# Side-chain replacements in a nanobody against a bacterial ABC transporter-related protein

The target was a bacterial ABC transporter-related protein, or possibly one domain of it. Its site combined a helical surface rich in acidic residues with neighbouring loops and the C-terminal tail.

Target sequence: MNFIEIKNLVKQYYTGAEEVRAVNGISMNIQKNEFIILLGQSGSGKSTLLTAIGGLNKPTSGSVIVDQIDIYRLNNSRLADFRKEYIGFIFQNFQLMPYLTVEENIMMPLSITELSSEEQRARVDALIKKISLTGKSKRLIHELSGGEQQRVAIARALVNDPLIILADEPTGNLDSRTGAAIMDLFSELNDEGKTIIIVTHNKEYVHYSTKCVELHDGSVKNIEIFKNAMAPAEI

The binder was a 117-residue nanobody (VHH), with this starting sequence: QLQLVESGGGLVQAGGSMRLSCAASGFTGRPRMGWHRQAPGKQRELVAKIKGDVTDYDDSVKGRFTISRDNTKNTVYLQMNSLKVEDTAVYYCAAFRVRGGKPNDYWGQGTQVTVSS

Backbone model:
């Protein structure tokens, strides 16, 4: 049974005199616990596809079904509940609150929950440890390196324990060594059961994935499957 | 220091049952894990694997063996039922993770399982 089903997905934008199809009839299935790389150049449709999967960008036509839920048939309140339960987003520019501390940024999505202050702090402290920022909980965002800021963004995306992590160019502002460390963290989350979908133009990352989907001009150009790259000690 | 320690092997009669355990230490998070076996004169082969809550089995053991995980102890188990003489092998616990874009695998010392007729 497919965890994510994308069926004939189209996203059009209008520029006055003409129609532009950023996503032009994409169909594909994603299994639970996969690690997907959406590869392509700027304008290929990869970010539009990612945000459509995440419930942030209603398609013009077609459907996105996540865990048997046709998410764009939900009303706005239920779609917001879906995002809160299922989706963690990570962006290239981190999108952190620069006037808040590390712990305050991570804690923010918990403010609408029924958790006590003690429970919220315990969950945030565990995540700070998980992202290797122990001792930095009181730091302001501008006091952190780009790699550290992205780790905070990842912890914030995890705080509601989502099933799906969606990342749009998550290493685009990082050097290669720091970017590899961020990708290793995504690989660890995938090993723990998260379904990971990462948009990138960096071909060096395809070896993290179980499936690489190459996009061109809003359509799927190629799908490559890496079955054995992630298996223990296969000959 | 990353370490895998198997336990639970031994001698059992055909048709019997046995449970293997593998304690993993030194890993961040919960790596993918599995069991392999090597019979005398044969190559090491996959028996079962677990990633998150998803399991997979070799066809020769499907329906007889069950892999499971206790996440609170970071311990993986192999419950082996309806054992056959051909299940006789050294059983190895394995863990797998990707670092720097490269696969890294880790192995235990192995535990002997002997099934007598």
């Amino acid at each position: 049974m497919n965890f994510i089903e994308i069926k004939n997905l189209v996203k059009q934008y209008y520029t006055g005199a003409e129609e532009v199809r950023a996503v032009n009839g994409i169909s594909m299935n994603i299994q639970k616990n996969e690690f997907i790389i959406l590869l392509g150049q700027s304008g290929s449709g990869k970010s539009t596809l990612l945000t459509a999967i995440g419930g942030l960008n209603k398609p013009t036509s077609g459907s996105v079904i996540v865990d048997q839920i046709d998410i764009y048939r939900l009303n706005n309140s239920r779609l917001a509940d879906f995002r809160k339960e299922y989706i963690g987003f990570i962006f290239q520019n981190f999108q952190l609150m620069p006037y808040l501390t590390v712990e305050e940024n991570i804690m923010m999505p918990l403010s609408i929950t029924e958790l006590s202050s003690e429970e919220q702090r315990a969950r945030v402290d565990a995540l700070i440890k998980k992202i290797s920022l122990t001792g930095k909980s009181k730091r302001l965002i501008h006091e952190l390196s780009g790699g550290e800021q992205q780790r905070v963004a990842i912890a914030r995306a995890l705080v509601n324990d989502p099933l799906i992590i969606l990342a749009d160019e998550p290493t685009g502002n990082l050097d290669s060594r720091t970017g590899a460390a961020i990708m290793d963290l995504f690989s660890e989350l995938n090993d723990e059961g998260k379904t990971i979908i990462i948009v990138t133009h960096n071909k060096e990352y395809v070896h993290y994935s179980t499936k690489c989907v190459e996009l061109h001009d809003g359509s799927v150009k190629n799908i490559e499957i890496f079955k054995n790259a992630m298996a223990p000690a296969e000959i | 220091q990353l370490q895998l320690v198997e336990s639970g092997g031994g001698l059992v009669q055909a048709g019997g049952s046995m449970r293997l355990s593998c304690a993993a230490s030194g890993f961040t998070g919960r790596p993918r894990m599995g069991w392999h076996r090597q019979a005398p004169g044969k190559q090491r082969e996959l028996v079962a694997k677990i990633k998150g809550d998803v399991t997979d089995y070799d066809d020769s053991v499907k329906g007889r063996f069950t892999i499971s995980r206790d996440n609170t102890k970071n311990t993986v188990y192999l419950q082996m039922n309806s054992l056959k003489v051909e299940d006789t092998a050294v059983y190895y616990c394995a863990a797998f993770r990707v670092r720097g874009g490269k696969p890294n695998d880790y192995w235990g010392q192995g535990t002997q399982v002997t099934v007598s007729s």

Residues are numbered sequentially along each chain, not by an antibody scheme. However plausible, all structures and binding effects described here were computed rather than measured.

## Step 1: R30I

With R30I, binding to the target was predicted to be comparable to that of the starting design. In CDR1, Arg30 had packed against target Glu192 and formed backbone-mediated hydrogen bonds with it, whereas Ile30 only grazed Asp191 and Glu192. New packing of binder Val54 on target Asn33 and binder Arg97 on target Glu188 may have offset the loss. The starting design remained the running best.

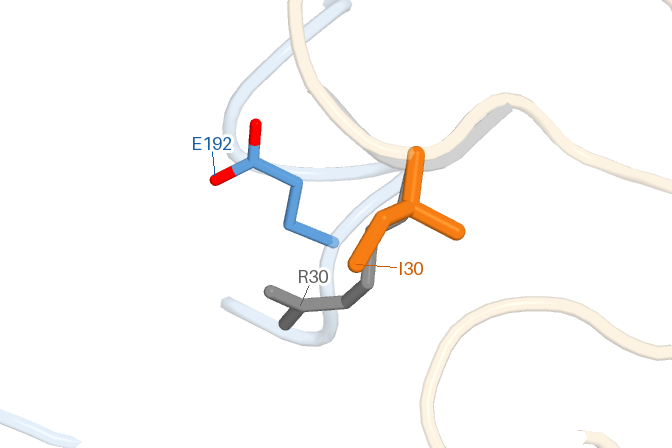
R30I beside target Glu192, with the old side chain in gray, the new one in orange and the target in blue. In every panel, a dashed line is a polar contact in that particular model; the text follows the consensus of the predictions, so the two can differ.

## Step 2: F96M and V98D

The predicted binding of the F96M/V98D variant paralleled the running best. In CDR3, Phe96 had rested on Met230 and Ala231 of the target's tail, and Met96 retained only Met230. Asp98 exchanged valine's packing on target Tyr208 for a hydrogen bond to Ser187. The polar gain may have balanced the nonpolar losses, and neither replacement was kept.

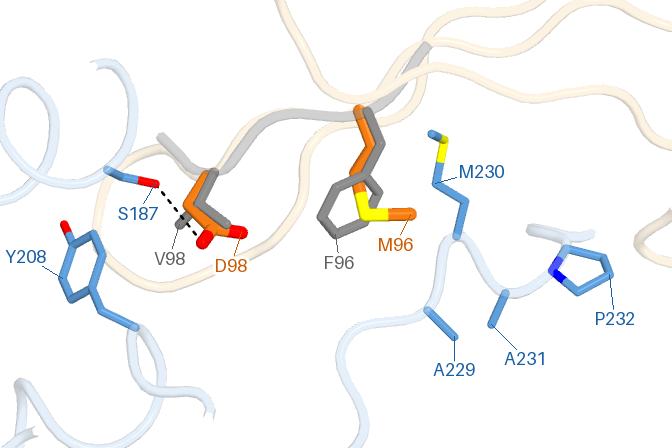
F96M and V98D with target Ser187, Tyr208, Met230 and Ala231.

## Step 3: T28V and G29E

Binding was evaluated for T28V with G29E, which hurt it severely in the prediction. Thr28 and the backbone of Gly29, both in CDR1, had hydrogen-bonded to target Glu188. The variant could not be placed reliably on the target. Valine lacks threonine's hydroxyl and glutamate brings negative charge toward an acidic surface, so either could have been responsible. Both were discarded.

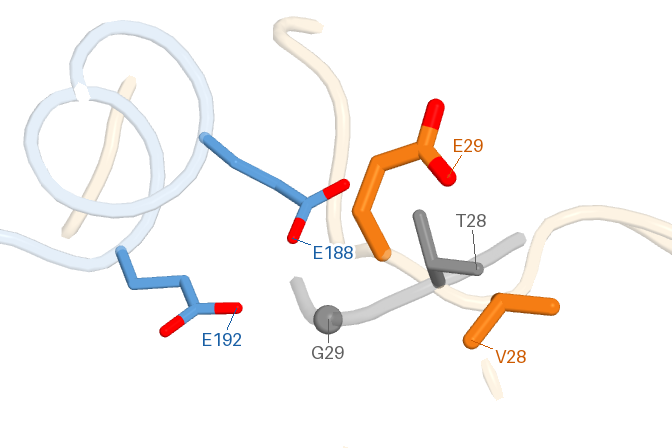
T28V and G29E with target Glu188 and Glu192.

## Step 4: F96Y and D105I

Given F96Y and D105I, the variant was expected to roughly equal the running best. These CDR3 positions had packed against the target's tail, Phe96 on Met230 and Ala231 and Asp105 on Ala233. Afterwards, Tyr96 merely brushed target Asp191, and Ile105 target Pro232. Binder Trp107 also left the tail, but binder Lys49 and Val54 settled against target Met230 and Asn33, respectively, perhaps compensating. The pair was not retained.

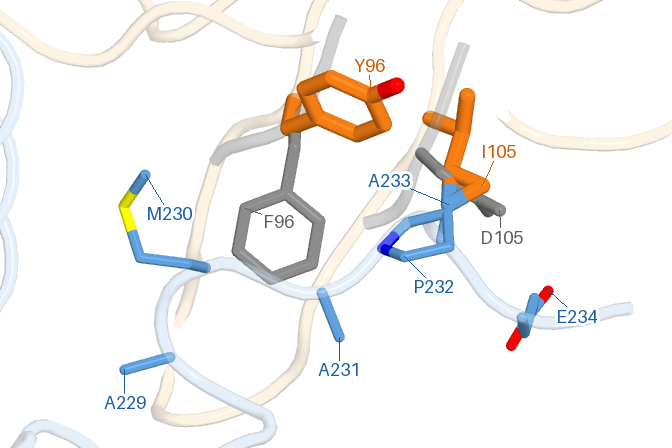
F96Y and D105I with target residues Ala229 through Glu234.

## Step 5: F96Y and R99K

For F96Y combined with R99K, the prediction was enhanced binding. Tyr96 lay against target Pro232 instead of Met230 and Ala231. Arg99, also in CDR3, had packed on target Asp184 and formed a salt bridge with Glu188, whereas Lys99 scarcely reached Asp184. Binder Arg97 gained packing on target Glu188 and a salt bridge with Asp191, while framework Trp107 lost target Ala233.

The benefit may therefore have been indirect, arising from better pairing of Arg97 with the acidic helix. Neither replacement could be credited alone, and both entered the running best.

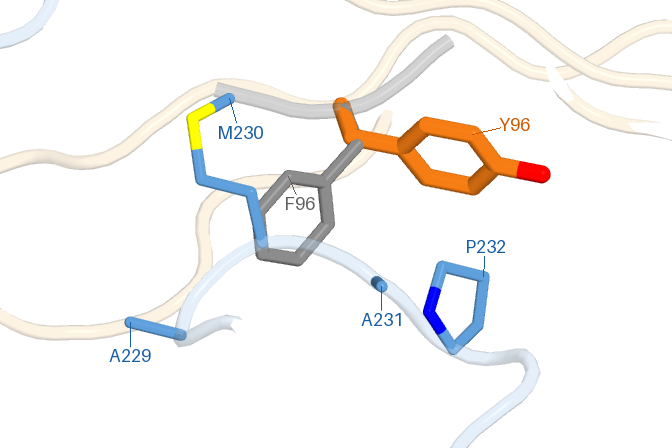
F96Y with target Ala229, Met230, Ala231 and Pro232.

## Step 6: R32L

With R32L, binding was predicted to be poorer. Arg32 in CDR1 had lain against target Asp191 and formed a salt bridge with it, which leucine cannot do. The nanobody shifted, bringing its Leu32 and Lys49 onto target Phe226 and separating its Lys51 from target Asn33. The new nonpolar contact apparently did not make up for a positive charge beside Asp191, and Arg32 stayed.

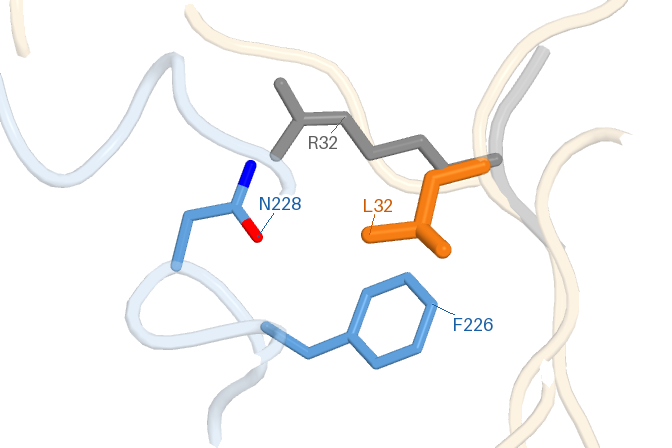
R32L with target Phe226 and Asn228, the old binder laid onto the new pose.

## Step 7: G101R

The G101R variant underperformed the running best in modelled binding. Arg101 in CDR3 preserved glycine's backbone hydrogen bond to target Tyr208, packed on Glu204 and Tyr208, and added a salt bridge with Glu204. These gains did not explain the result. The loop may need a backbone conformation that glycine adopts more easily, and the replacement was dropped.

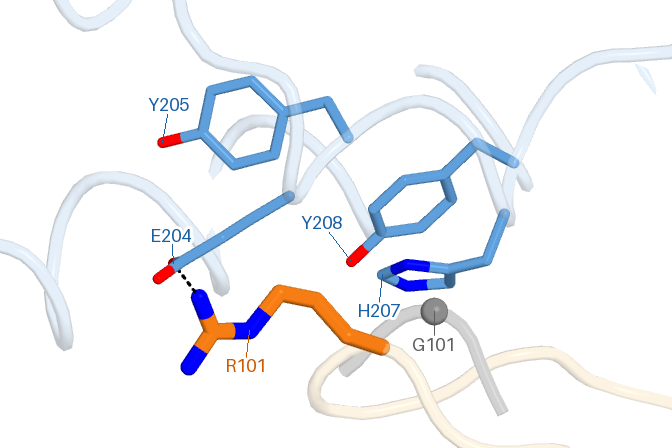
G101R with target Glu204, Tyr205, His207 and Tyr208.

## Step 8: V54L

Binding was evaluated for V54L, which was predicted to help. Val54 in CDR2 had made only marginal contact with target Asn33, whereas Leu54 packed against it. Leucine reaches one carbon farther and probably filled a gap beside this target loop without adding a polar group that needed a partner. V54L joined F96Y and R99K in the running best.

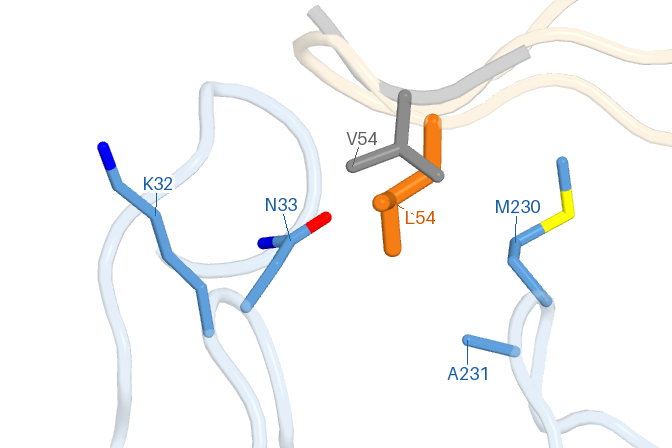
V54L with target Lys32, Asn33, Met230 and Ala231.

## Step 9: P31N and R32K

Given P31N and R32K, the variant was expected to fall far short of the running best. No dependable binding arrangement emerged. In CDR1, Pro31 had only skimmed target Asp191, while Arg32 had formed a salt bridge with it. Losing proline's rigid ring may have loosened the loop, although this step did not separate the two replacements. The running best was unchanged.

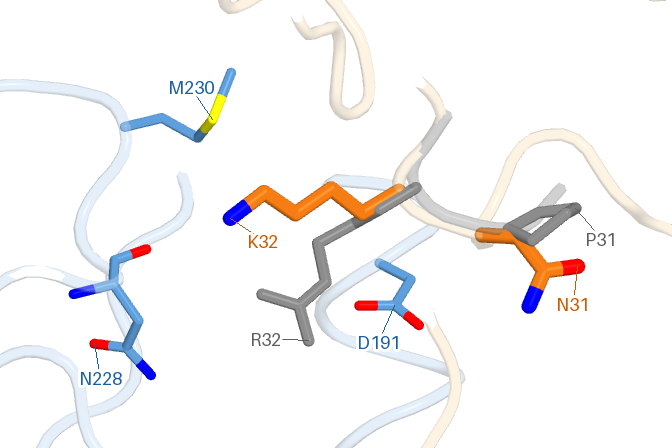
P31N and R32K with target Asp191, Asn228 and Met230, the variant laid onto the earlier design's pose.

## Step 10: R97Y and G100L

For R97Y with G100L, the prediction was sharply reduced binding. In CDR3, Tyr97 lost arginine's packing on target Glu188 and its salt bridge with Asp191. Leu100 kept the backbone hydrogen bond to target Asp184 and added packing on Ala180 and Ala181. The pose also moved, breaking the salt bridge between binder Arg32 and target Asp191. Lost charge, added bulk or both could have displaced the nanobody, and neither replacement was kept.

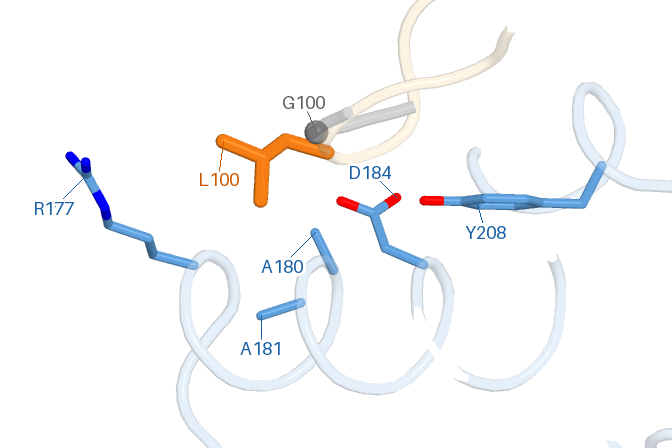
G100L with target Arg177, Ala180, Ala181, Asp184 and Tyr208.

## Step 11: R30P and R32K

With R30P and R32K, binding was predicted to be better. Pro30 packed on target Glu192 as arginine had, and Lys32 stayed against target Asp191, though without the salt bridge. Binder Thr28 gained packing and hydrogen bonds with target Lys130. Meanwhile, binder Arg97 lost its packing on target Glu188 and bridge to Asp191, and binder Val98 left target Tyr208.

Proline may have shaped CDR1 so that Thr28 engaged more fully, but its contribution was not isolated. The result also suggested that lysine at position 32 was not by itself the problem in step 9. Both replacements were carried forward.

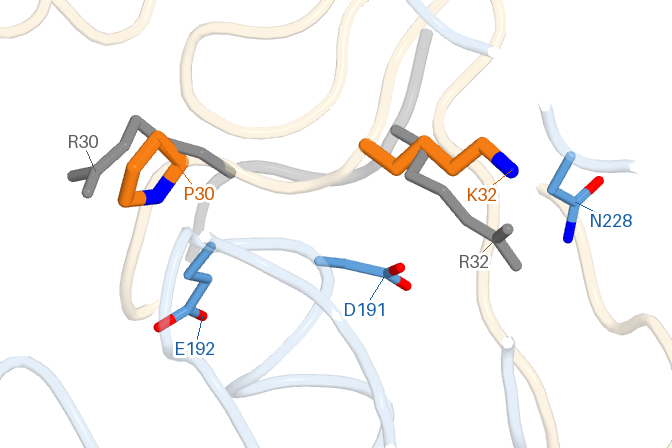
R30P and R32K with target Asp191, Glu192 and Asn228.

## Step 12: G101L

The G101L variant's computed binding lagged far behind the running best. The backbone of Gly101 had hydrogen-bonded to target Asp184 and Tyr208, and with leucine the nanobody's placement became uncertain. Both a charged and a nonpolar side chain had now fared worse here, suggesting a need for glycine's small size or flexibility. Gly101 was retained.

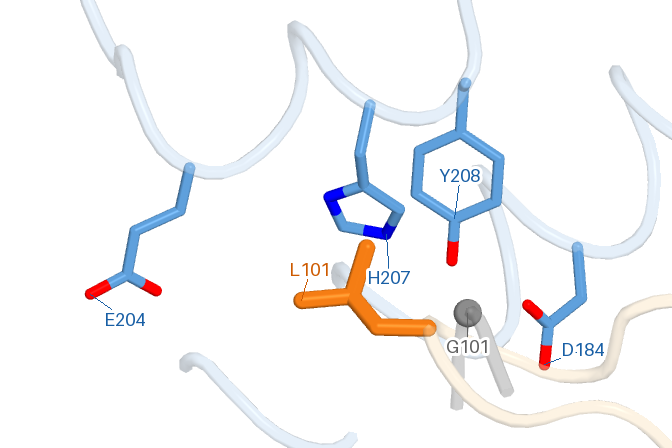
G101L with target Asp184, Glu204, His207 and Tyr208, the variant laid onto the earlier design's pose.

## Step 13: P31V and K32H

Binding was evaluated for P31V with K32H, which was predicted to hurt it greatly. Binder Lys32 had packed on target Asp191, with Pro31 at the edge of that contact, and the variant gave no trustworthy complex. As in step 9, removing proline may have disturbed CDR1. Histidine, shorter than lysine and mostly neutral, may also have suited Asp191 poorly. The pair was discarded.

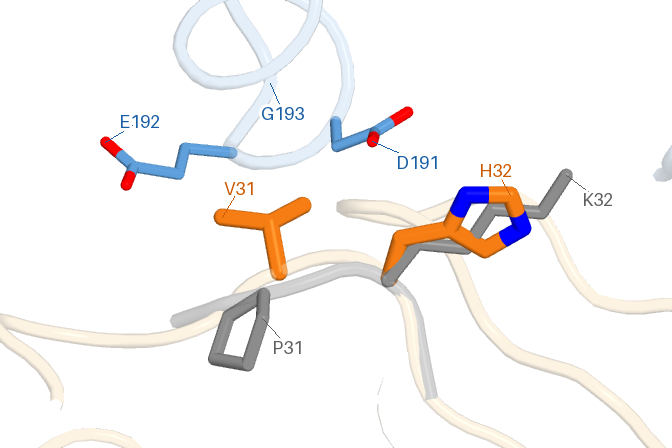
P31V and K32H with target Asp191, Glu192 and Gly193, the variant laid onto the earlier design's pose.

## Step 14: K51S

Given K51S, the variant was expected to bind far less well than the running best. Lys51 in CDR2 had packed among target Asn33, Asn190, Asp191 and Met230 and hydrogen-bonded to Asn190. No well-defined pose was found with serine, which was probably too short to span the target's loop, helix and tail and also lacked the positive charge. Lys51 was kept.

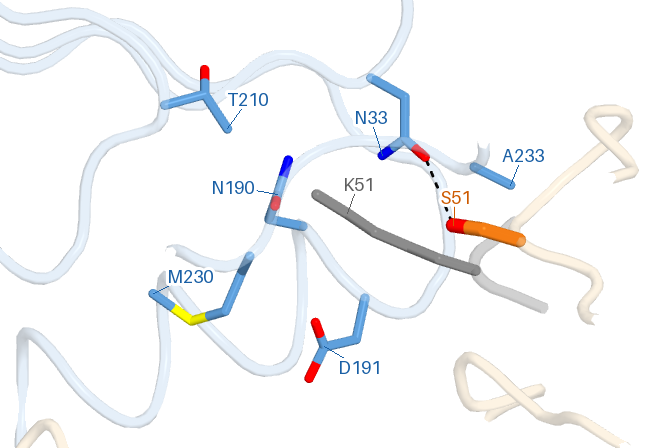
K51S with target Asn33, Asn190, Asp191 and Met230.

## The resulting design: R30P, R32K, V54L, F96Y and R99K

The design from step 11 was the best overall, with predicted binding far better than that of the starting nanobody and a confidently modelled interface.

Final sequence: QLQLVESGGGLVQAGGSMRLSCAASGFTGPPKMGWHRQAPGKQRELVAKIKGDLTDYDDSVKGRFTISRDNTKNTVYLQMNSLKVEDTAVYYCAAYRVKGGKPNDYWGQGTQVTVSS

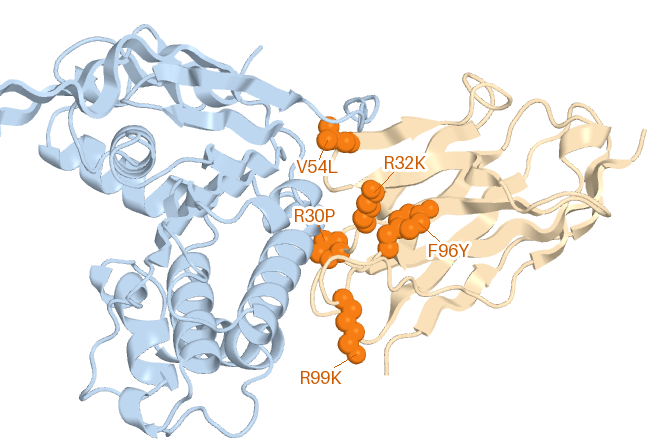
The whole final complex, with the target in pale blue, the binder in pale orange and side chains that differ from the start as orange spheres.

## What the predictions favored

Along the target's acidic helix, the predictions favored positive side chains and hydrogen-bond donors. In the final model, binder Lys32 lay against target Asp191, Lys51 hydrogen-bonded to target Asn190, and Arg97 formed a salt bridge with target Glu188. Binder Thr28 hydrogen-bonded to target Lys130 and Glu188. Toward the loop and tail, leucine was preferred to valine at binder position 54, where it met target Asn33, Met230 and Ala231. Binder Lys49, Asp53, Thr55 and Asp56 also held the tail.

Loop shape appeared to matter too. The favored design had Pro30 and Pro31 in CDR1, and its CDR3 glycines used their backbones to bond to the target, Gly100 to Asp184 and Gly101 to Asp184 and Tyr208. Binder Tyr96 and Lys99 helped as a pair but were not among the final contacts.

The predictions argued against large side chains at binder position 101, leucine at 32 and serine at 51. They also disfavored the paired replacements that removed Pro31, Thr28 with Gly29, or Arg97 with Gly100, and extra contacts did not by themselves improve predicted binding.